The target was the lysozyme inhibitor LprI-like N-terminal domain-containing protein from an unclassified Hyphomonas.

Target sequence: MRFLLIAAWVGISTAAVHAEESPPADDWKTPAIEQVEACRQIGTIDHGPSEDCIGLIVAACPGKNGSTSSMVECFEIERQYWASQIAAPLRTLRDYKARYDSDDEYAVAPRLDTYQQNWEVWLRNKCDFAGLRYGRGSIGRITRGLCEMRTTGERVLELELMVRQDVRQ

Starting minibinder sequence: MIDYEGKTPEEIIDIVQANPDDYSKDELYEAADWLIKNGGLEIDGVENLSEDQLKEVQEALWYLLR

This is the structural model for those sequences.
Amino acid sequence: MRFLLIAAWVGISTAAVHAEESPPADDWKTPAIEQVEACRQIGTIDHGPSEDCIGLIVAACPGKNGSTSSMVECFEIERQYWASQIAAPLRTLRDYKARYDSDDEYAVAPRLDTYQQNWEVWLRNKCDFAGLRYGRGSIGRITRGLCEMRTTGERVLELELMVRQDVRQ
Amino acid sequence: MIDYEGKTPEEIIDIVQANPDDYSKDELYEAADWLIKNGGLEIDGVENLSEDQLKEVQEALWYLLR
Repeated sequence: MRFLLIAAWVGISTAAVHAEESPPADDWKTPAIEQVEACRQIGTIDHGPSEDCIGLIVAACPGKNGSTSSMVECFEIERQYWASQIAAPLRTLRDYKARYDSDDEYAVAPRLDTYQQNWEVWLRNKCDFAGLRYGRGSIGRITRGLCEMRTTGERVLELELMVRQDVRQ
Repeated sequence: MIDYEGKTPEEIIDIVQANPDDYSKDELYEAADWLIKNGGLEIDGVENLSEDQLKEVQEALWYLLR
């Protein structure tokens, strides 16, 4: 019994210590996201976060001046962050407006959902064109990546501004 | 402000990224343009672009260098 307890202790300690203290060899994203979120908290009720908050994840990205593929991946990582940030302000606006909608002709909440769906179609078309207009070569992948990242970030900031103005009077 | 004379592309990248806050947006744009012209970035398809088309390339490179 005591030898099994000693062996279990060594095994548990070794696994737990190494797992918990493994260096985050590529954990650049957590501090980059913290910088973006700190940037996004700067603003007033009438003036939302700066568009300068867009690109801060790319600025921290290790592959940002490597191959074309690594540059595009940096844009895509930040695009995914901004895309993940749409749902919360959109839901806040929808729920607030739905409480005060009294007339189908002027109802805001269903129009907000329709606009968001059309915005997603427009984003794909806009950024497909932003890539294709430059013809051959890797440049079109880079201009598409920029377009997708910036346009998605701008949408988040626009929705957050609407929340600040409409919900937090 | 950036001294390009006698520098390799790798040296220009290192200079900019050591203290990126020391450089204005226009200075970072100039560095990006220099790096493309001197082979410092692995990007092709820029050689026939108009001035207006290069503007979006320059914006992408600004995000990559700062």

All structures and effects described here came from computational prediction, and none was confirmed by experiment.

## Mutant 1

The first case was E42M/E56Y. It was predicted to hurt binding severely, so the starting design remained the template, the best design so far. In the binder, loop residue E42 had rested against target S67, with a backbone hydrogen bond to T68, while E56 in helix 3 had packed against and hydrogen-bonded to target Y134. The mutant could not be placed reliably. Losing the carboxylate beside Y134 was a plausible cause, although the two changes could not be separated.

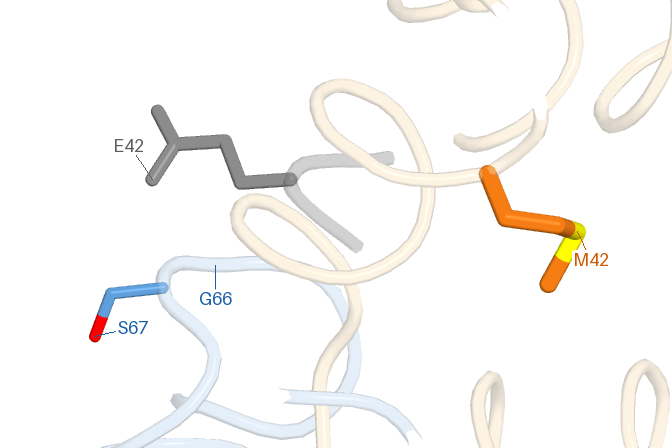
E42M overlaid on the template's pose, with the old side chain gray, the new one orange and target G66 and S67 blue. These views use one predicted model apiece and draw its polar contacts as dashes; the description keeps to bonds found in a majority of the models.

## Mutant 2

E56K/L65I left the binder's predicted hold far looser than the template's, with no dependable pose. Lysine put a positive hydrogen-bond donor where binder E56 had offered an acceptor to target Y134. Binder L65 had made no steady contact, but β-branched isoleucine may have unsettled the end of helix 3.

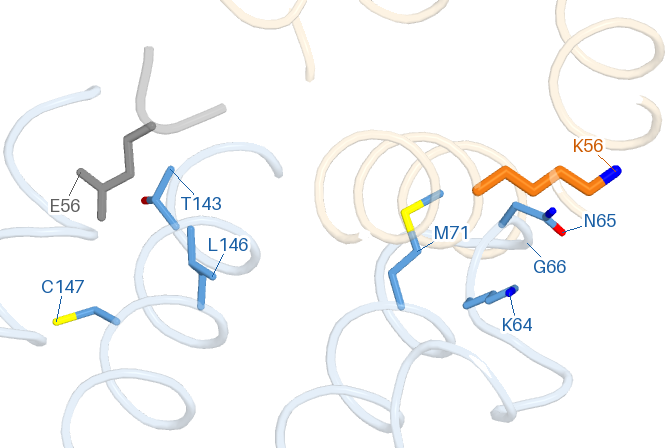
E56K overlaid on the template's pose, with target residues including T143, L146 and C147.

## Mutant 3

Had the binder taken on E56M/L64D, the expected result would have been a large loss of binding. Binder L64, in helix 3, had lain against target K64, M71 and F75, a largely nonpolar patch where aspartate would be costly to bury. Methionine also removed the carboxylate that had bonded to target Y134. Either could explain why no clear binding mode emerged.

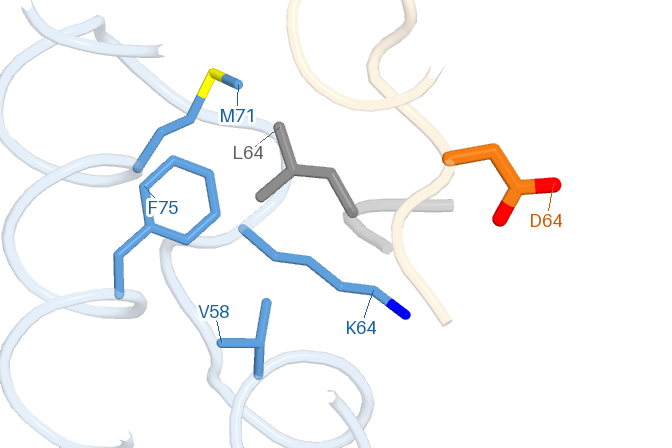
L64D with target V58, K64, M71 and F75.

## Mutant 4

Carrying I43S/R66A, the binder was predicted to engage the target far less readily. Its loop residue I43 had nestled among target M71, I139 and I142, and its terminal R66 had hydrogen-bonded to the backbone of target I54. The new contacts were uncertain, but serine was probably too small and polar for the former site, and alanine lacked the side-chain donor for the latter.

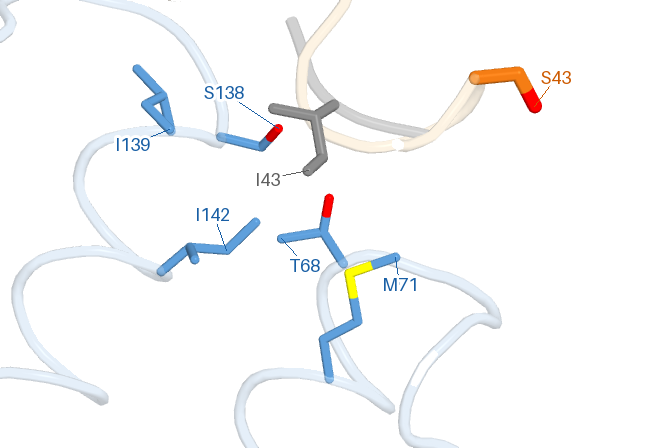
I43S superimposed on the template's pose, with target M71, I139 and I142.

## Mutant 5

Next came Q53E/Y63R, which badly damaged predicted binding. In binder helix 3, Q53 had leaned on target Y134, and Y63 had spanned target G55, F75, L146, M149 and R150. No trustworthy pose remained. Arginine would have replaced a broad aromatic face with a positive charge near target R150, a likely mismatch, though the new glutamate may also have contributed.

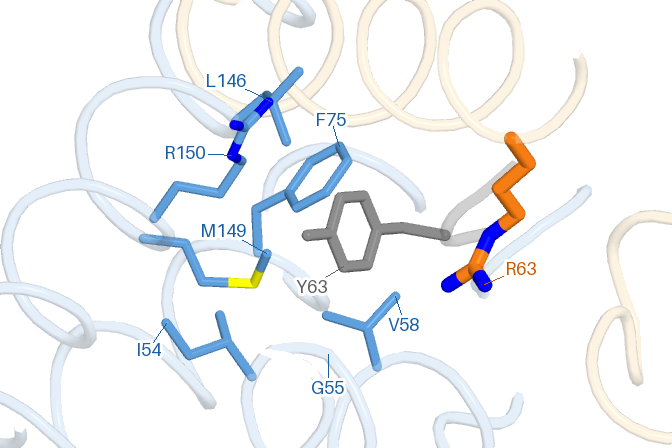
Y63R overlaid on the template's pose, with target G55, F75, L146, M149 and R150.

## Mutant 6

I13T/D44H made the modelled grip much weaker than the template's and left the pose unresolved. Binder I13, in helix 1, had only grazed target N65. D44 had fastened the binder's loop to target S138 and I139 through backbone hydrogen bonds, with its side chain also bonding to S138. A bulkier histidine probably could not reproduce that close polar fit.

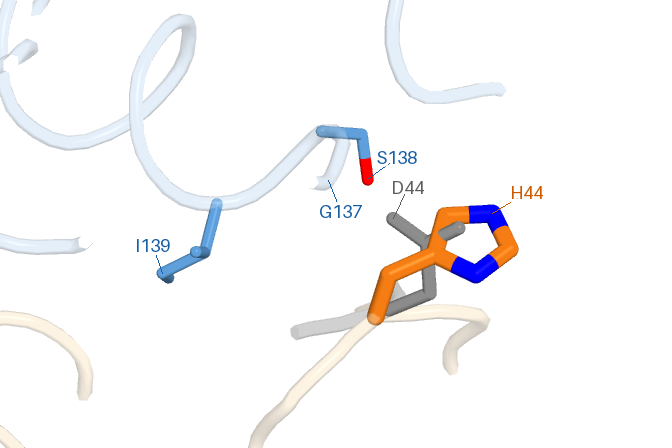
D44H superimposed on the template's pose, with target G137, S138 and I139.

## Mutant 7

Adopting E56V/R66M would have brought a steep loss of predicted binding. Both changes exchanged a charged binder side chain for a nonpolar one, removing the groups that had hydrogen-bonded to target Y134 and the backbone of target I54. Without a reliable model of the complex, the cost could not be divided between them.

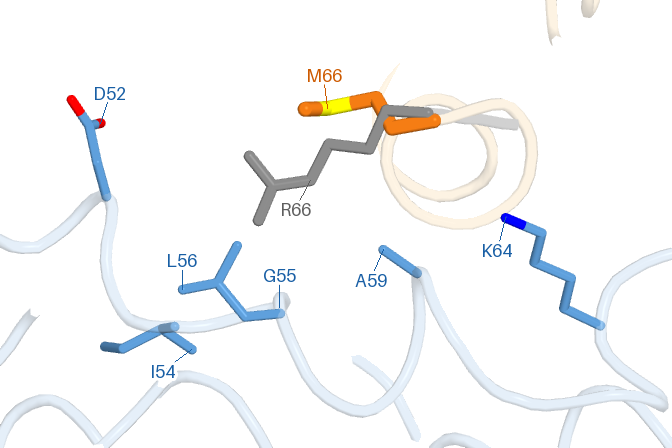
R66M with target D52, I54, G55 and K64.

## Mutant 8

With I43M/Y63P, the binder was computed to bind much less readily, and its position became uncertain. Proline removed the ring that had covered target F75, L146 and M149 and, lacking an amide hydrogen, probably distorted helix 3. In the loop, flexible methionine may have fitted target I139 and I142 less snugly than isoleucine had.

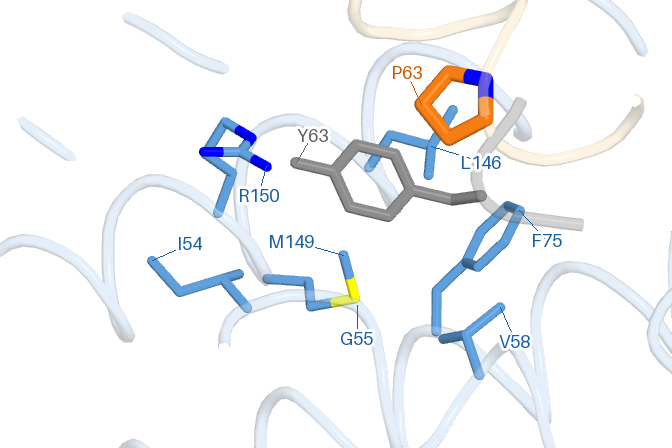
Y63P with target G55, F75, L146, M149 and R150.

## Mutant 9

The next pair was I13M/D44V. It was predicted to impair binding greatly. Binder I13 had been marginal to the interface, whereas valine at position 44 could not supply aspartate's side-chain hydrogen bonds to target S138. No convincing pose was found, as with histidine, suggesting that backbone pairing alone might not secure this loop.

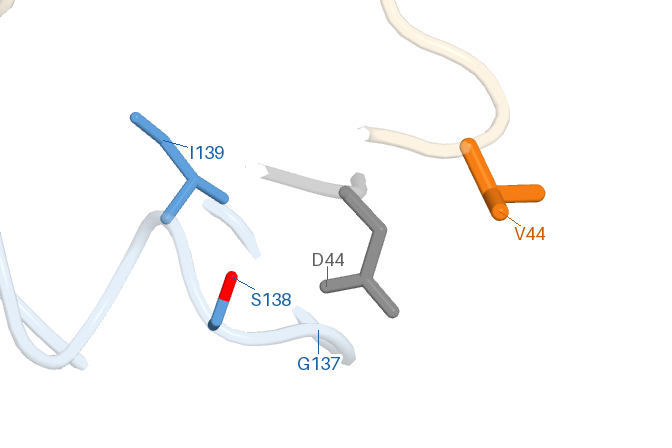
D44V overlaid on the template's pose, with target G137, S138 and I139.

## Mutant 10

G45W/R66V loosened the predicted hold sharply relative to the template. Binder G45 had lightly brushed target Y134, R136 and I139, and tryptophan may have crowded that space or restricted the loop's turn. Valine also gave up arginine's hydrogen bond to the backbone of target I54. The mutant's placement was too doubtful to distinguish these explanations.

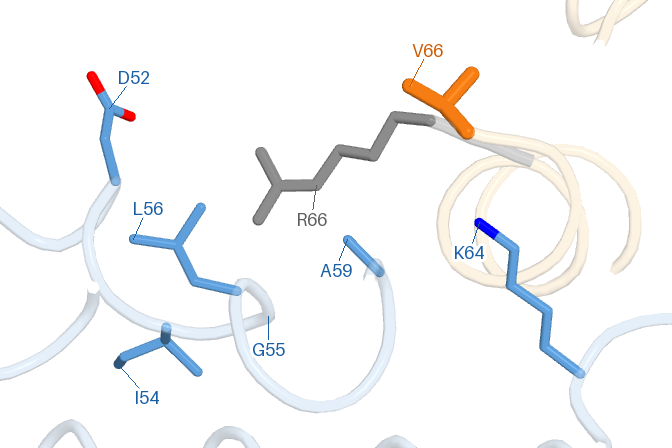
R66V with target D52, I54, G55 and K64.

## Mutant 11

Had the template acquired Q17E/I43L, a major loss of binding would have been expected. Binder Q17, in helix 1, had hydrogen-bonded to target N65, and glutamate retained its shape but not its ability to donate. Leucine preserved the nonpolar bulk facing target M71, I139 and I142 but moved the branch point. Conservative as both changes looked, together they left no well-defined pose.

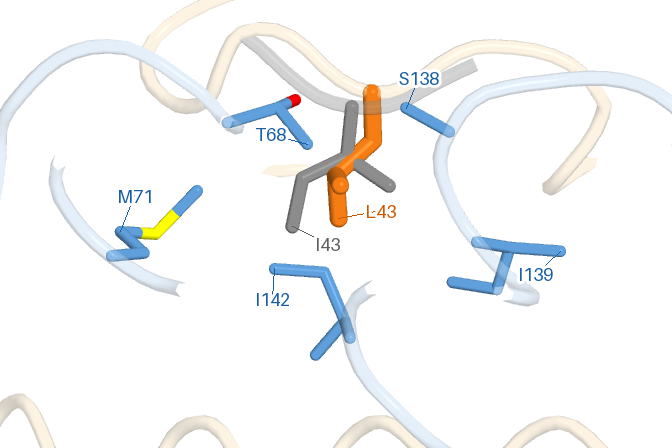
I43L with target T68, M71, S138, I139 and I142.

## Mutant 12

Bearing L49F/Q53R, the binder was modelled as associating far less readily. Its L49, in the loop, and Q53, in helix 3, had both rested on target Y134. The larger replacements may have overfilled the space around that ring, and arginine may have been repelled by target R133, although no firm geometry was available to confirm either idea.

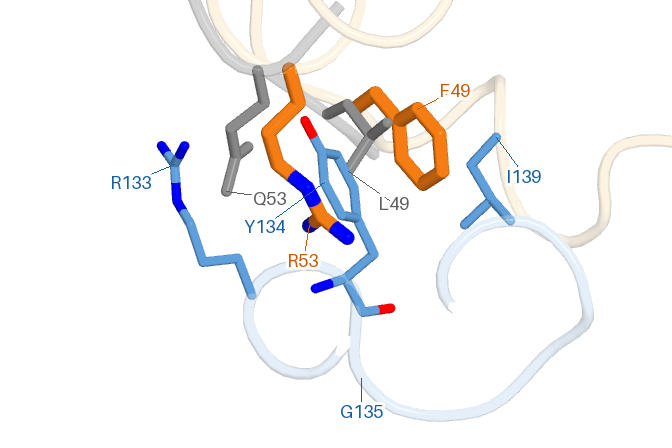
L49F and Q53R with target R133, Y134, G135 and I139.

## Mutant 13

Another case was L49P/L65A, which was very harmful to predicted binding and gave no settled pose. Proline may have disturbed both the packing against target Y134 and the course of the loop into helix 3. Binder L65 had lacked a lasting target contact, so any effect of alanine was probably indirect.

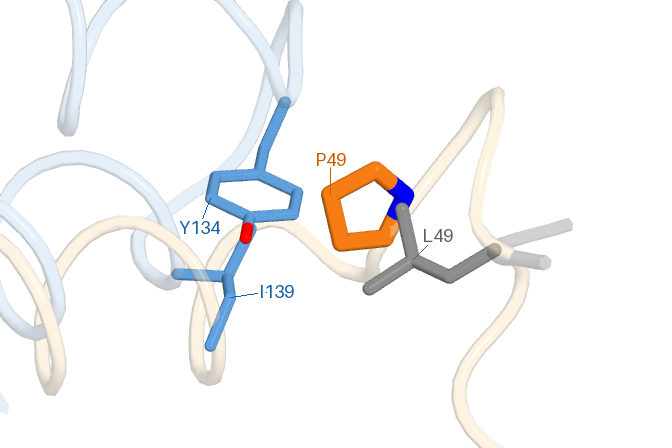
L49P superimposed on the template's pose, with target Y134 and I139.

## Mutant 14

Q17V/E59D left the computed hold far weaker than the template's. Valine removed the amide that had bonded to target N65. Binder E59, in helix 3, had formed a salt bridge with target R150, and aspartate kept the charge on a shorter arm. It may have fallen short of its partner, but the mutant's contacts could not be established.

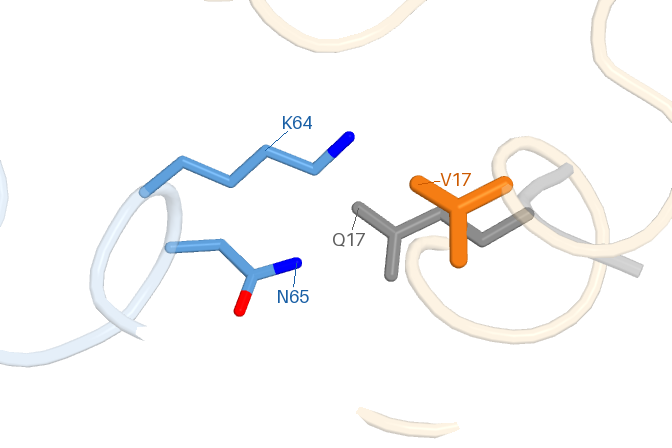
Q17V overlaid on the template's pose, with target K64 and N65.

## Mutant 15

When the binder took on S50D/A60V, the result was a large improvement in predicted binding. In helix 3, A60 had touched target L146, and valine kept that contact while also reaching target T143. In the loop, S50 had made no steady contact, whereas aspartate just brushed target R133. Binder Q53 also gained a hydrogen bond to the backbone of R133.

Valine plausibly filled spare room at the interface, while aspartate brought a complementary charge toward the arginine. Neither was tested alone, and both were carried forward in the new template.

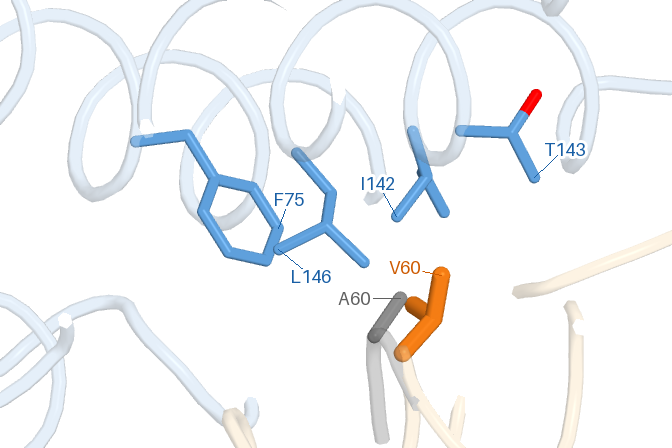
A60V with target F75, I142, T143 and L146.

## Mutant 16

Given I43L/E56D, the binder was predicted to bind far less readily than the new template. Leucine retained contact with target I139 but lost M71 and I142. Aspartate kept the salt bridge to target R133 and hydrogen bond to Y134 that E56 made in this template, yet lost its packing against target Y134 and T143. Binder V60 picked up target I142, evidently without compensating. Since those polar bonds survived, poorer packing was the likelier explanation.

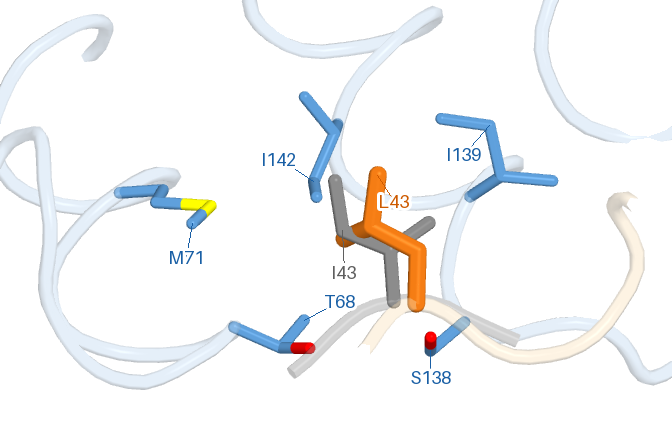
I43L with target M71, I139 and I142.

## Mutant 17

I43L/K55E followed, and it hurt predicted binding heavily. Binder K55, in helix 3, had no persistent target partner, though reversing its charge could have affected the helix. The pose was indeterminate. Every mutant containing I43L had fared poorly, which suggested, without isolating the change, that the surface around target I139 and I142 preferred isoleucine's shape.

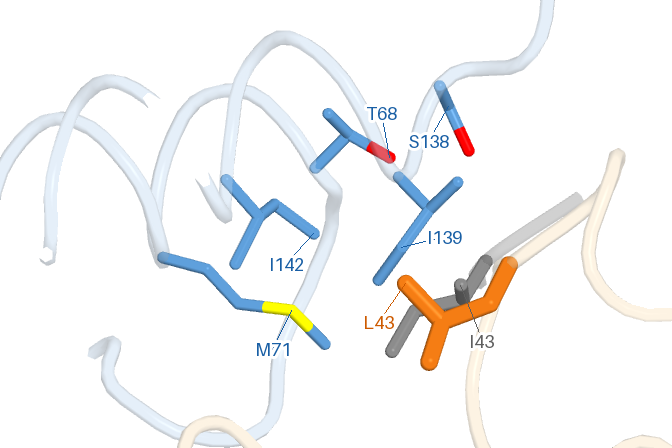
I43L with target T68, M71, S138, I139 and I142.

## Mutant 18

L28I/L41F left the predicted hold tighter than the template's. Binder position 28, in helix 2, made no steady target contact before or after. Loop residue L41 had packed against target N65 and M71, whereas phenylalanine only skimmed these and target K64.

Elsewhere, binder D50 gained a salt bridge to target R133 and binder R66 a hydrogen bond to the backbone of target D52. Against this, binder I43 lost target M71, and the R66 backbone lost its bond to target K64. Contacts at the changed positions did not explain the gain, which may have reflected a small shift in seating. Both changes joined the template.

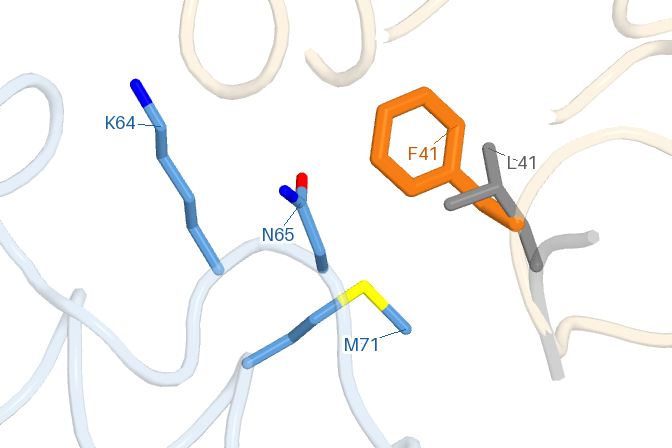
L41F with target K64, N65 and M71.

## Mutant 19

Had the binder adopted Q53P/Y63M, it would have suffered a large loss of predicted binding. Its Q53 had hydrogen-bonded to the backbone of target R133 and engaged target Y134 through both packing and its own backbone. Proline probably disrupted that arrangement, while methionine offered no ring to lay against target G55, F75, L146 and M149. No credible pose emerged, and the template was kept.

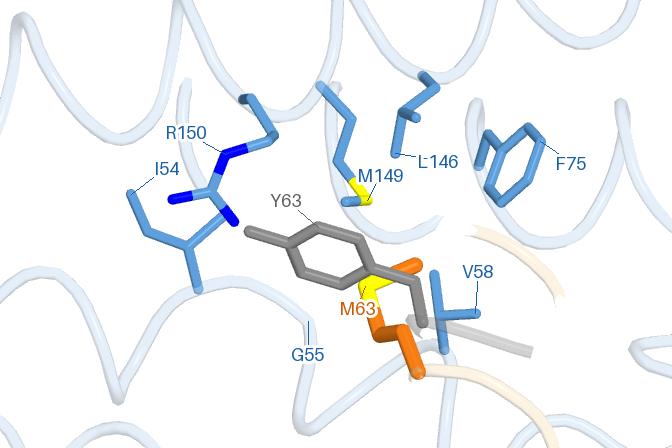
Y63M with target G55, F75, L146 and M149.

## The resulting design

The best design was mutant 18, which carried L28I/L41F/S50D/A60V. It had a confidently modelled interface and was predicted to bind far better than the starting design.

Final sequence: MIDYEGKTPEEIIDIVQANPDDYSKDEIYEAADWLIKNGGFEIDGVENLDEDQLKEVQEVLWYLLR

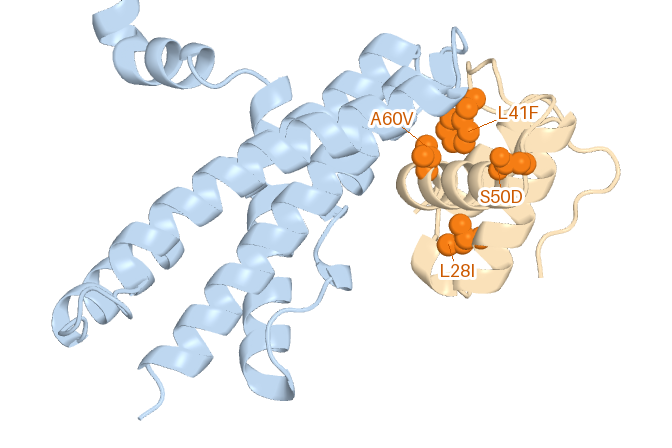
The final complex, with the target pale blue, the binder pale orange and the side chains of L28I/L41F/S50D/A60V as orange spheres.

## What the predictions favored

The predictions favored closely fitted nonpolar side chains at the center of the interface. These were isoleucine at binder position 43 against target I139 and I142, valine at 60 against target T143 and L146, tyrosine at 63 across target F75, L146 and M149, and leucine at 64 against target M71 and F75. Binder V46, L49 and V57 extended this cover over target I139 and Y134.

Around that center, they favored polar groups of suitable reach: aspartate at binder position 44 for target S138, aspartate at 50 for target R133, glutamine at 53 and glutamate at 56 around target Y134, and glutamate at 59 for target R150. Binder Q17 and R66 added hydrogen bonds to target N65 and to the backbone of target D52 and I54, respectively. Binder I28 and F41 were favored as a pair, for no clear structural reason.

Because changes always came in pairs, the warnings for individual positions remained inferences. The predictions argued against placing charged or small polar residues on the nonpolar patches, removing hydrogen-bonding groups, putting proline in helix 3 or the loop before it, and crowding target Y134. Even leucine for isoleucine and aspartate for glutamate appeared only in disfavored mutants, suggesting that shape and length mattered alongside chemical class.